Substitutions in a minibinder against a TF-B3 domain-containing protein

The target was a TF-B3 domain-containing protein from malvids.

Target sequence: MKMISKLLTNTDVEKSLLVPSSSLGVLPFEEGHFFNINVIDKVGKAWSFPCFIQQSEGIESSVVSVGWLKFLCDRDVRVGDMVFLHQESMDDDSTGTGAQLKIEVKRKIRLLGEDIWAAVE

Starting binder sequence: SLMNVDKAERSVREIMKGLPRMTEDEVENAITVVGVAQDLVREKLRNPGGFSEEQIRKLRRLLRFLGRQDRILRKQARKLERERKARNQ

The predicted pose of the binder on its target:
């Protein structure tokens, strides 16, 4: 299982989600390349997010800008929330089907004097 | 770093082939990413150090191309909005 988490910044919420290209399991692409990723959210809704590859300044690895603003509006996602992207393996011996990319968002809340990360639906 | 303008244009054209099948949300997300790409190209043109005149011409070409895609996407978004509102009558 491959899992990536990110504390959301202003840019992630106001423009696009920025993640390393390796986080999405995509092949190295030249800067300027557009492609789609397909993800399933916590409630089972499928999303096709357009993506754009850009170069990280001073780093060899590339960064992907993920077009996800409608997902944010639908889920009321905010700066400071944490997004999780992970591949779930279907390792039941059905057909050897590939991993499924899933997206979850959690928010820090205070409960009984404790801070916990709770799901944002 | 040096962007391959021809490949960028081709990849956008591939995404745009799906335009008739995009949902309203998918179109809005595409508008956003095209906007990110436009901003990147504008920034490269603002700080052109190390780019040849040919590379600058290619970047300007890409910016115009992305502008056209943005307009197409926004037109489709308005169409889908009208259709949704008509269904909700």
């Amino acid at each position: 299982m491959k899992m990536i988490s990110k504390l959301l910044t202003n840019t992630d919420v106001e423009k696009s989600l920025l993640v390393p290209s390796s986080s999405l399991g995509v092949l190295p692409f030249e800067e300027g390349h557009f492609f789609n990723i397909n993800v399933i959210d916590k409630v089972g809704k499928a999303w096709s997010f357009p993506c754009f590859i850009q170069q990280s300044e001073g780093i060899e690895s590339s960064v992907v800008s993920v077009g996800w603003l409608k997902f944010l509006c639908d889920r009321d996602v905010r700066v400071g929330d944490m997004v999780f992207l992970h591949q779930e393996s279907m390792d039941d011996d059905s057909t050897g089907t590939g991993a499924q990319l899933k997206i979850e968002v959690k928010r820090k809340i205070r409960l009984l004097g404790e801070d916990i990360w709770a799901a944002v639906e | 770093s040096l962007m391959n303008v021809d490949k960028a244009e081709r990849s956008v054209r591939e995404i745009m082939k799906g335009l008739p099948r995009m949902t309203e949300d998918e179109v809005e997300n595409a508008i956003t990413v095209v906007g990110v790409a436009q901003d990147l190209v504008r920034e490269k043109l603002r700080n052109p150090g190390g780019f040849s005149e040919e590379q600058i011409r290619k970047l300007r070409r890409l910016l115009r191309f992305l502008g056209r895609q943005d307009r197409i996407l926004r037109k489709q978004a308005r169409k889908l909005e009208r259709e949704r509102k008509a269904r909700n009558q």

All structures and outcomes here were predicted by computation, and none was measured.

Step 1 changed N to E at position 29, in the binder's second helix. N29 lay against target P50, G67, W68 and K70 and hydrogen-bonded to the backbone of G67, L69 and K70. The substitution was predicted to impair binding and was dropped. No reliable pose emerged for the variant. An asparagine amide can both donate and accept hydrogen bonds, so the longer glutamate, which only accepts them, probably could not match this stretch of backbone.

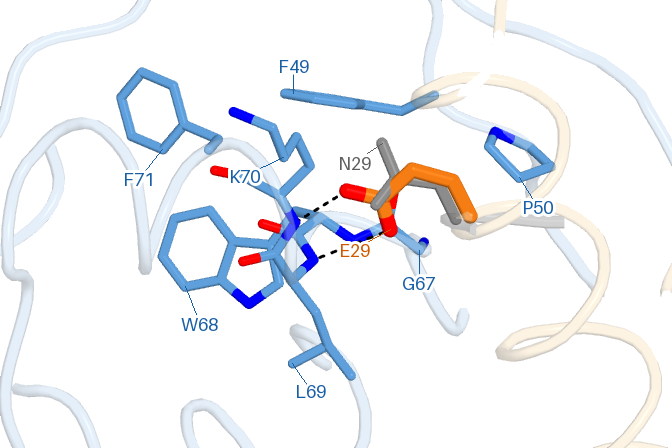
N to E at position 29, with the old side chain in gray, the new one in orange and target residues, including P50 and G67 to K70, in blue. Only one of the repeated predictions is pictured each time, with dashes for its possible hydrogen bonds; the text goes by what most predictions agree on, which may be fewer bonds.

Step 2 changed D to Y at position 39, further along the second helix, where D39 formed a salt bridge with target K15. This variant was predicted to bind far worse than the starting design. Its placement was uncertain, but tyrosine lacks the negative charge that paired with the lysine, and its ring may have been hard to accommodate.

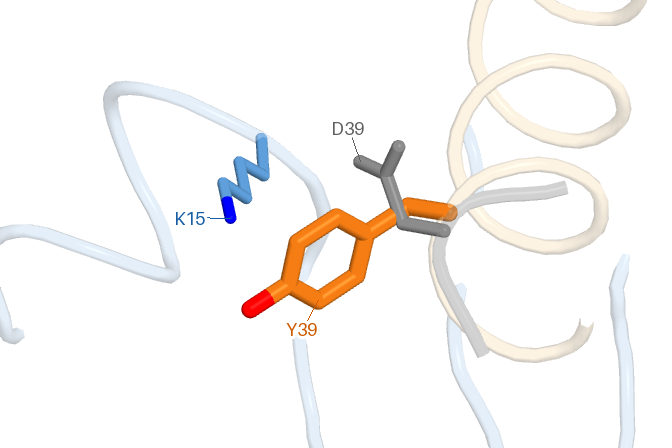
D to Y at position 39, beside target K15.

Step 3 substituted A to N at position 37, a second-helix residue that rested on target F34 and F52. Predicted binding was greatly impaired, and alanine stayed. The complex could not be modelled with confidence. A larger, polar amide would plausibly fit poorly against aromatic rings, where it would shed water without finding good hydrogen-bond partners.

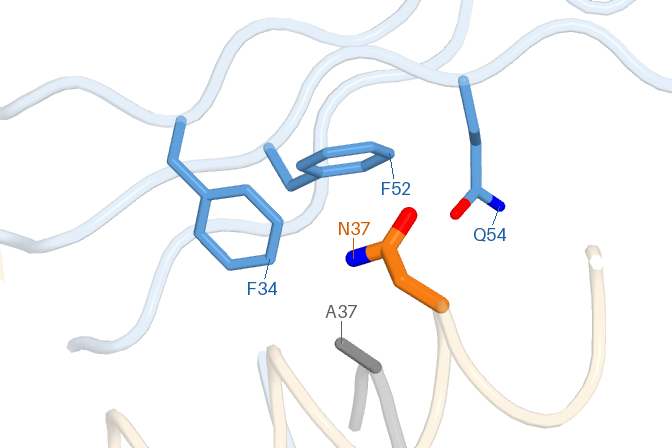
A to N at position 37, with target F34, F52 and Q54.

Step 4 returned to the aspartate paired with target K15, changing D to P at position 39. The design was predicted to bind worse, so D39 was retained. There was no dependable structure to inspect. Proline can distort a helix, but it also shares with tyrosine the loss of the charge, which suggested that the salt bridge mattered.

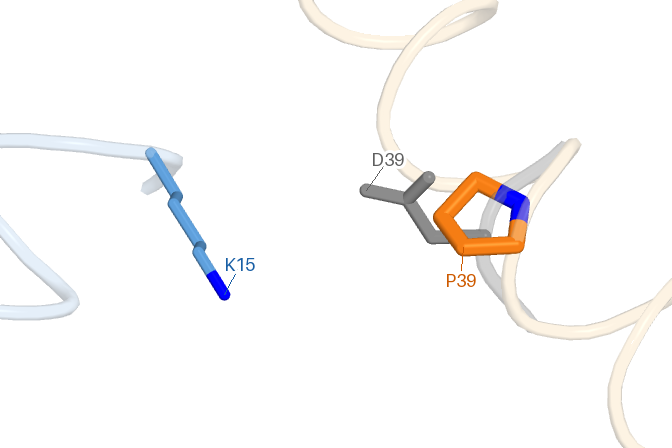
D to P at position 39, beside target K15.

Step 5 changed S to H at position 1, in the binder's opening loop. S1 hydrogen-bonded to target E31 and touched Q55. Predicted binding was essentially unchanged, and the starting design remained the running best. H1 made no consistent contact with the target, and binder E26 lost its contact with target S48. These interactions apparently contributed little, as is common at a mobile chain end in the case of S1.

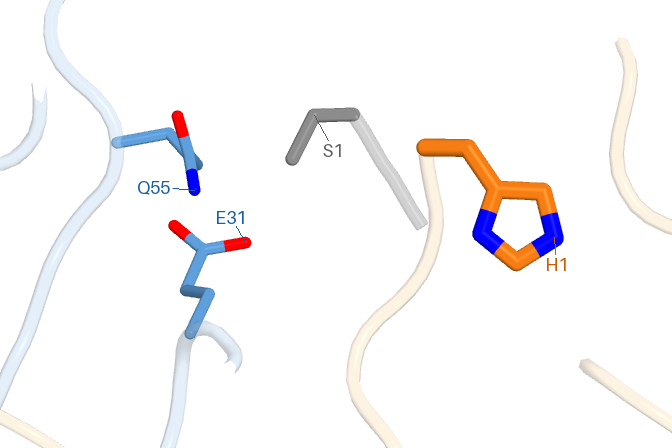
S to H at position 1, with target E31 and Q55.

Step 6 changed S to Q at position 11, in the first helix. S11 sat against target H33 and F34 and hydrogen-bonded to the F34 backbone. The substitution was predicted to impair binding severely and was discarded. The resulting pose was unreliable. A serine reaches the target backbone only at close range, so glutamine was probably too long for the gap.

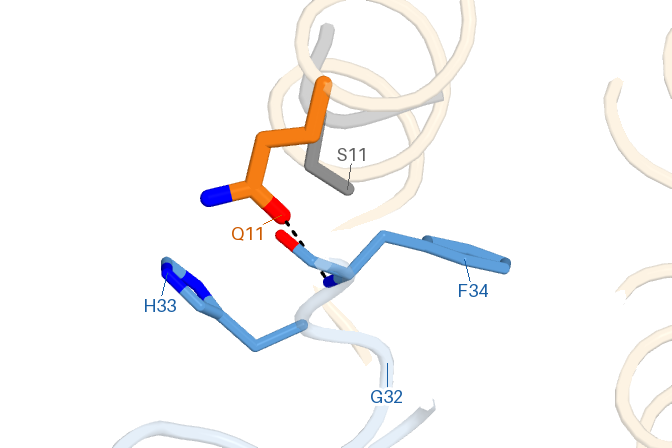
S to Q at position 11, with target G32, H33 and F34.

Step 7 substituted D to Q at position 25, early in the second helix, where D25 contacted target W47 and K70. The variant was predicted to bind worse and was set aside. Its contacts could not be established. Although D25 had shown no salt bridge, removing a negative charge near the lysine may have cost some electrostatic attraction.

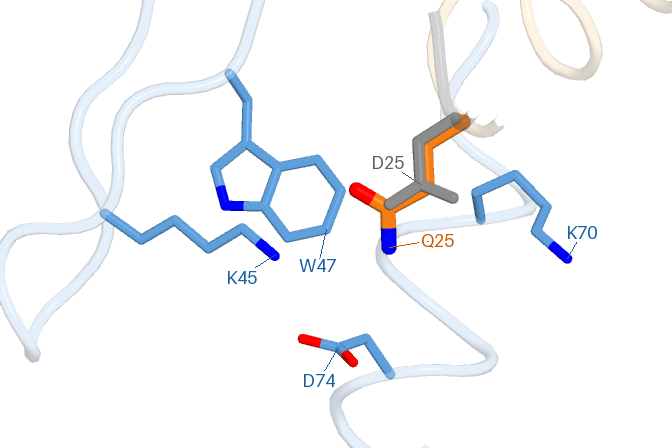
D to Q at position 25, with target K45, W47, K70 and D74.

Step 8 changed K to L at position 7, in the first helix, where K7 formed a salt bridge with target E30. This was predicted to improve binding, and the variant became the running best. L7 gave up the salt bridge and settled against target H33, which binder S11 no longer touched. Binder N4 also gained a backbone-to-backbone hydrogen bond with target E31. Nonpolar contact with the histidine ring, together with that bond, seemed to outweigh a charge pair that may have been exposed to water.

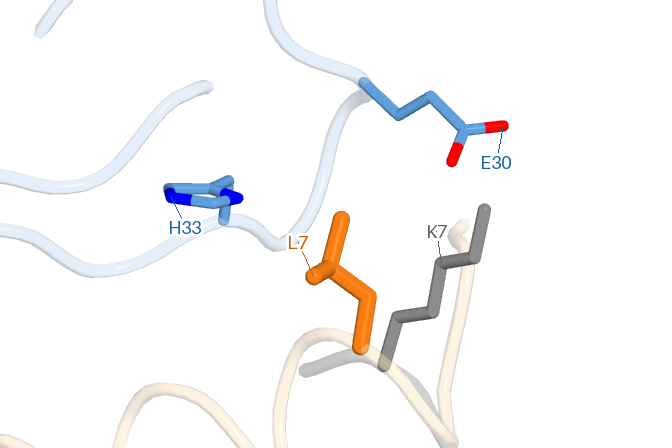
K to L at position 7, with target E30 and H33.

Step 9, on the design carrying L7, changed S to E at position 11. The serine still touched target F34 and bonded to its backbone. Binding was predicted to be much worse, and S11 was kept. No trustworthy pose was obtained. Glutamate is about as long as glutamine, so crowding was again the likely cause, perhaps compounded by burying a charge.

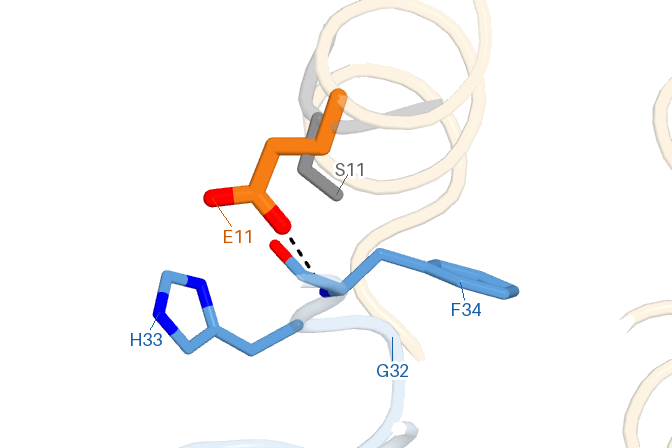
S to E at position 11, with target G32, H33 and F34.

Step 10 changed S to I at position 11, replacing the same hydroxyl that bonded to the backbone of target F34. This too was predicted to bind far worse than the running best, and its arrangement on the target was uncertain. Neutral polar, charged and hydrophobic replacements had all fared badly, which pointed to a need for serine's small size, its short-range hydrogen bond, or both.

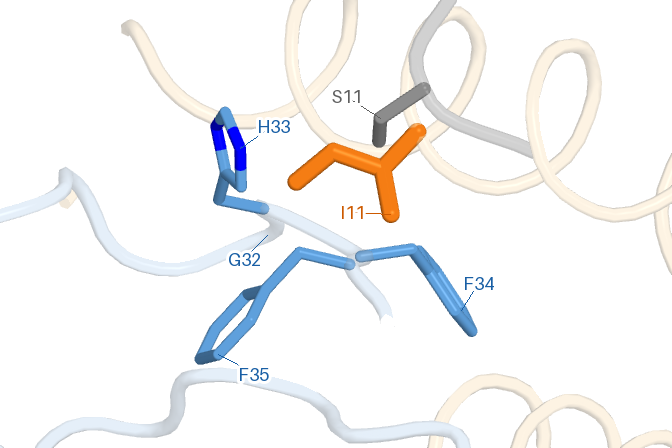
S to I at position 11, overlaid on the earlier design's pose, with target G32 to F35.

Step 11 substituted V to L at position 12, a first-helix residue in contact with target F34. The variant was predicted to bind better, and L12 was carried forward with L7. Leucine kept the F34 contact, while binder V36 came against target K15 and binder L66, in the third helix, reached target F34. The longer side chain probably filled out the hydrophobic cluster around that ring and subtly adjusted how the helices sat.

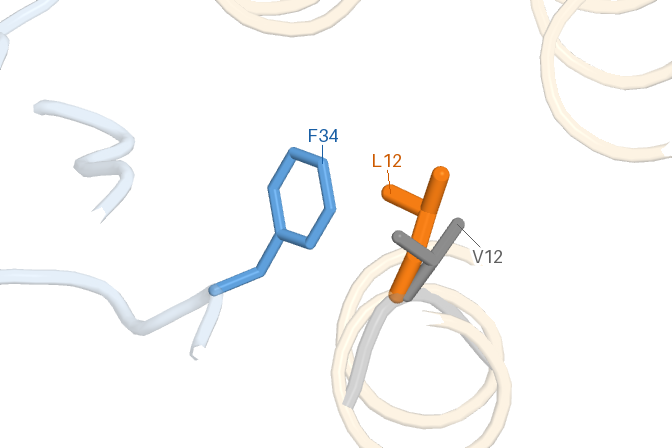
V to L at position 12, beside target F34.

Step 12 changed V to A at position 36, the second-helix residue now resting against target K15. The substitution was predicted to impair binding, so valine stayed. A36 only grazed target S16 and S65, and a contact gained between binder T32 and target S16 evidently did not compensate. Alanine was likely too short to cover the nonpolar part of the lysine side chain.

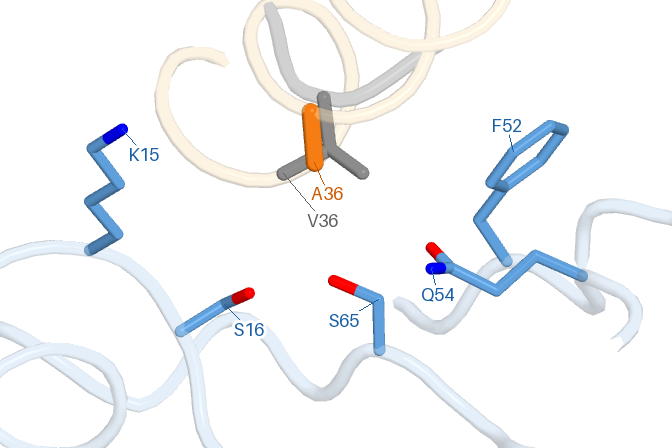
V to A at position 36, with target residues including K15, S16 and S65.

Step 13 changed A to I at position 37, where the alanine methyl group met target F34 and F52. Far worse binding was predicted, and the variant was dropped. I37 touched both rings, but binder V33 lost target C51 and F52. Binder M3 traded target G32 for F52, while binder L7 and A8 picked up target G32 and F34, respectively. The branched side chain seemed to push its neighbors out of place. Taken with the asparagine result, this suggested a limit on size regardless of polarity.

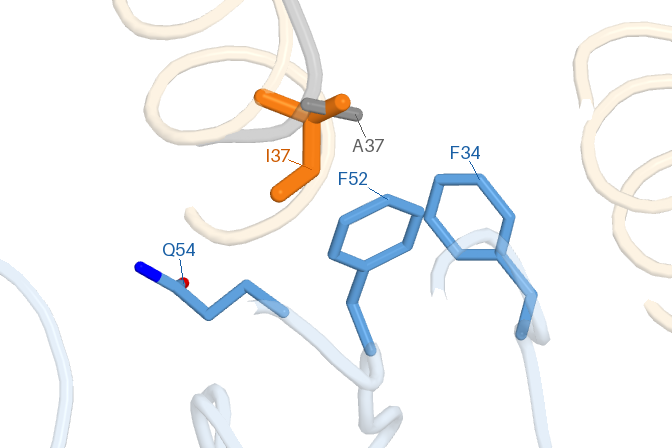
A to I at position 37, with target F34, F52 and Q54.

Step 14 substituted N to L at position 4, in the opening loop. N4 touched and hydrogen-bonded to target E30, and its backbone bonded to that of target E31. The design was predicted to bind worse, and N4 was retained. L4 lay against E31 with neither hydrogen bond. Binder M3 lost target E31 and G32, and binder V36 lost target K15. Binder L7 gained contact with target G32, and binder A8 gained a backbone bond to G32 and contact with F34. These gains apparently could not replace the polar anchoring of the loop.

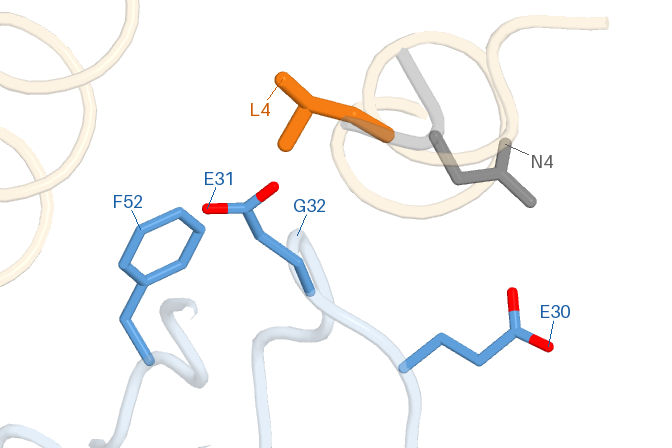
N to L at position 4, with target E30, E31, G32 and F52.

Step 15 changed L to H at position 7, where the leucine of the running best contacted target E30 and H33. This was predicted to impair binding and was not kept. H7 preserved both contacts and added a hydrogen bond to H33, while binder V36 lost target K15. The local contacts did not explain the outcome, although leucine's advantage over both lysine and histidine suggested a preference for a nonpolar side chain.

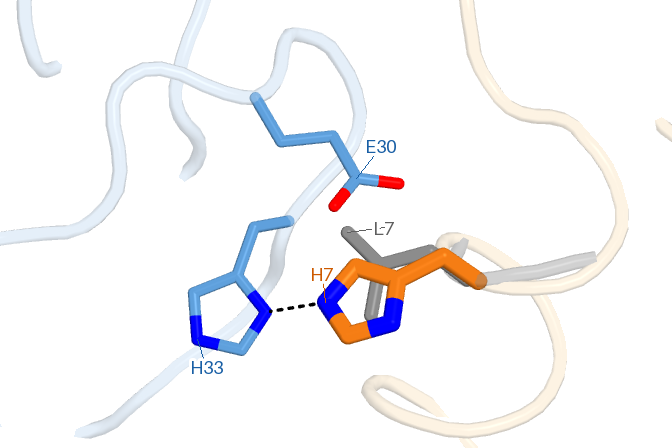
L to H at position 7, with target E30 and H33.

Step 16 changed A to L at position 30, in the second helix, where A30 made only glancing contact with target P50. The substitution was predicted to improve binding and joined the running best. L30 sat fully against P50, probably filling space that alanine had left open beside the nonpolar proline ring.

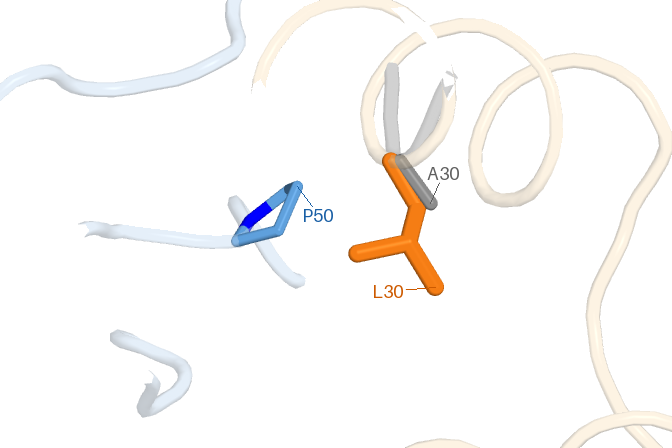
A to L at position 30, beside target P50.

The best design overall combined K to L at position 7, V to L at position 12 and A to L at position 30. It was predicted to bind far better than the starting design, and its interface was modelled with confidence.

Final binder sequence: SLMNVDLAERSLREIMKGLPRMTEDEVENLITVVGVAQDLVREKLRNPGGFSEEQIRKLRRLLRFLGRQDRILRKQARKLERERKARNQ

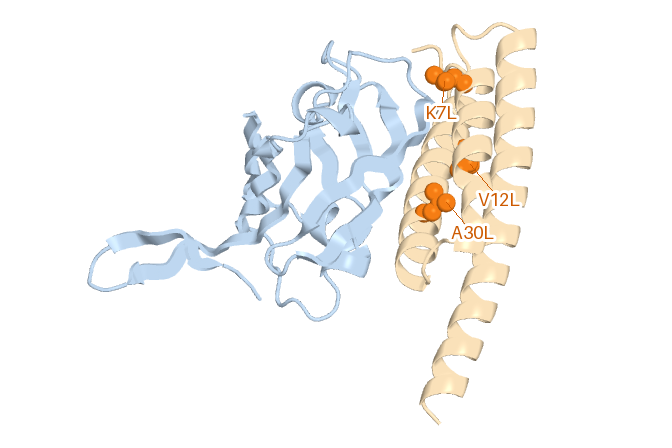
The final complex, with the target in pale blue, the binder in pale orange and the side chains that differ from the start as orange spheres.

Against this target, the predictions favored hydrophobic side chains of the right size over the strand residues H33, F34, P50 and F52. Leucine suited binder positions 7, 12 and 30, meeting target H33, F34 and P50, respectively. Binder I15, V33, L40 and L66 also covered this surface, though they were never varied. Valine did better than alanine at position 36, whereas position 37 favored the small alanine.

Around that patch, the predictions favored short polar residues on the binder: N4 at target E30 and E31, S11 at the F34 backbone, N29 at the backbone of G67, L69 and K70, D25 near K70, and D39 paired with K15. Position 1 appeared to matter little. For predicted binding, the changes to avoid were added bulk at positions 11 and 37, loss of the aspartates at 25 and 39, loss of the asparagine hydrogen bonds at 4 and 29, and a polar residue at 7.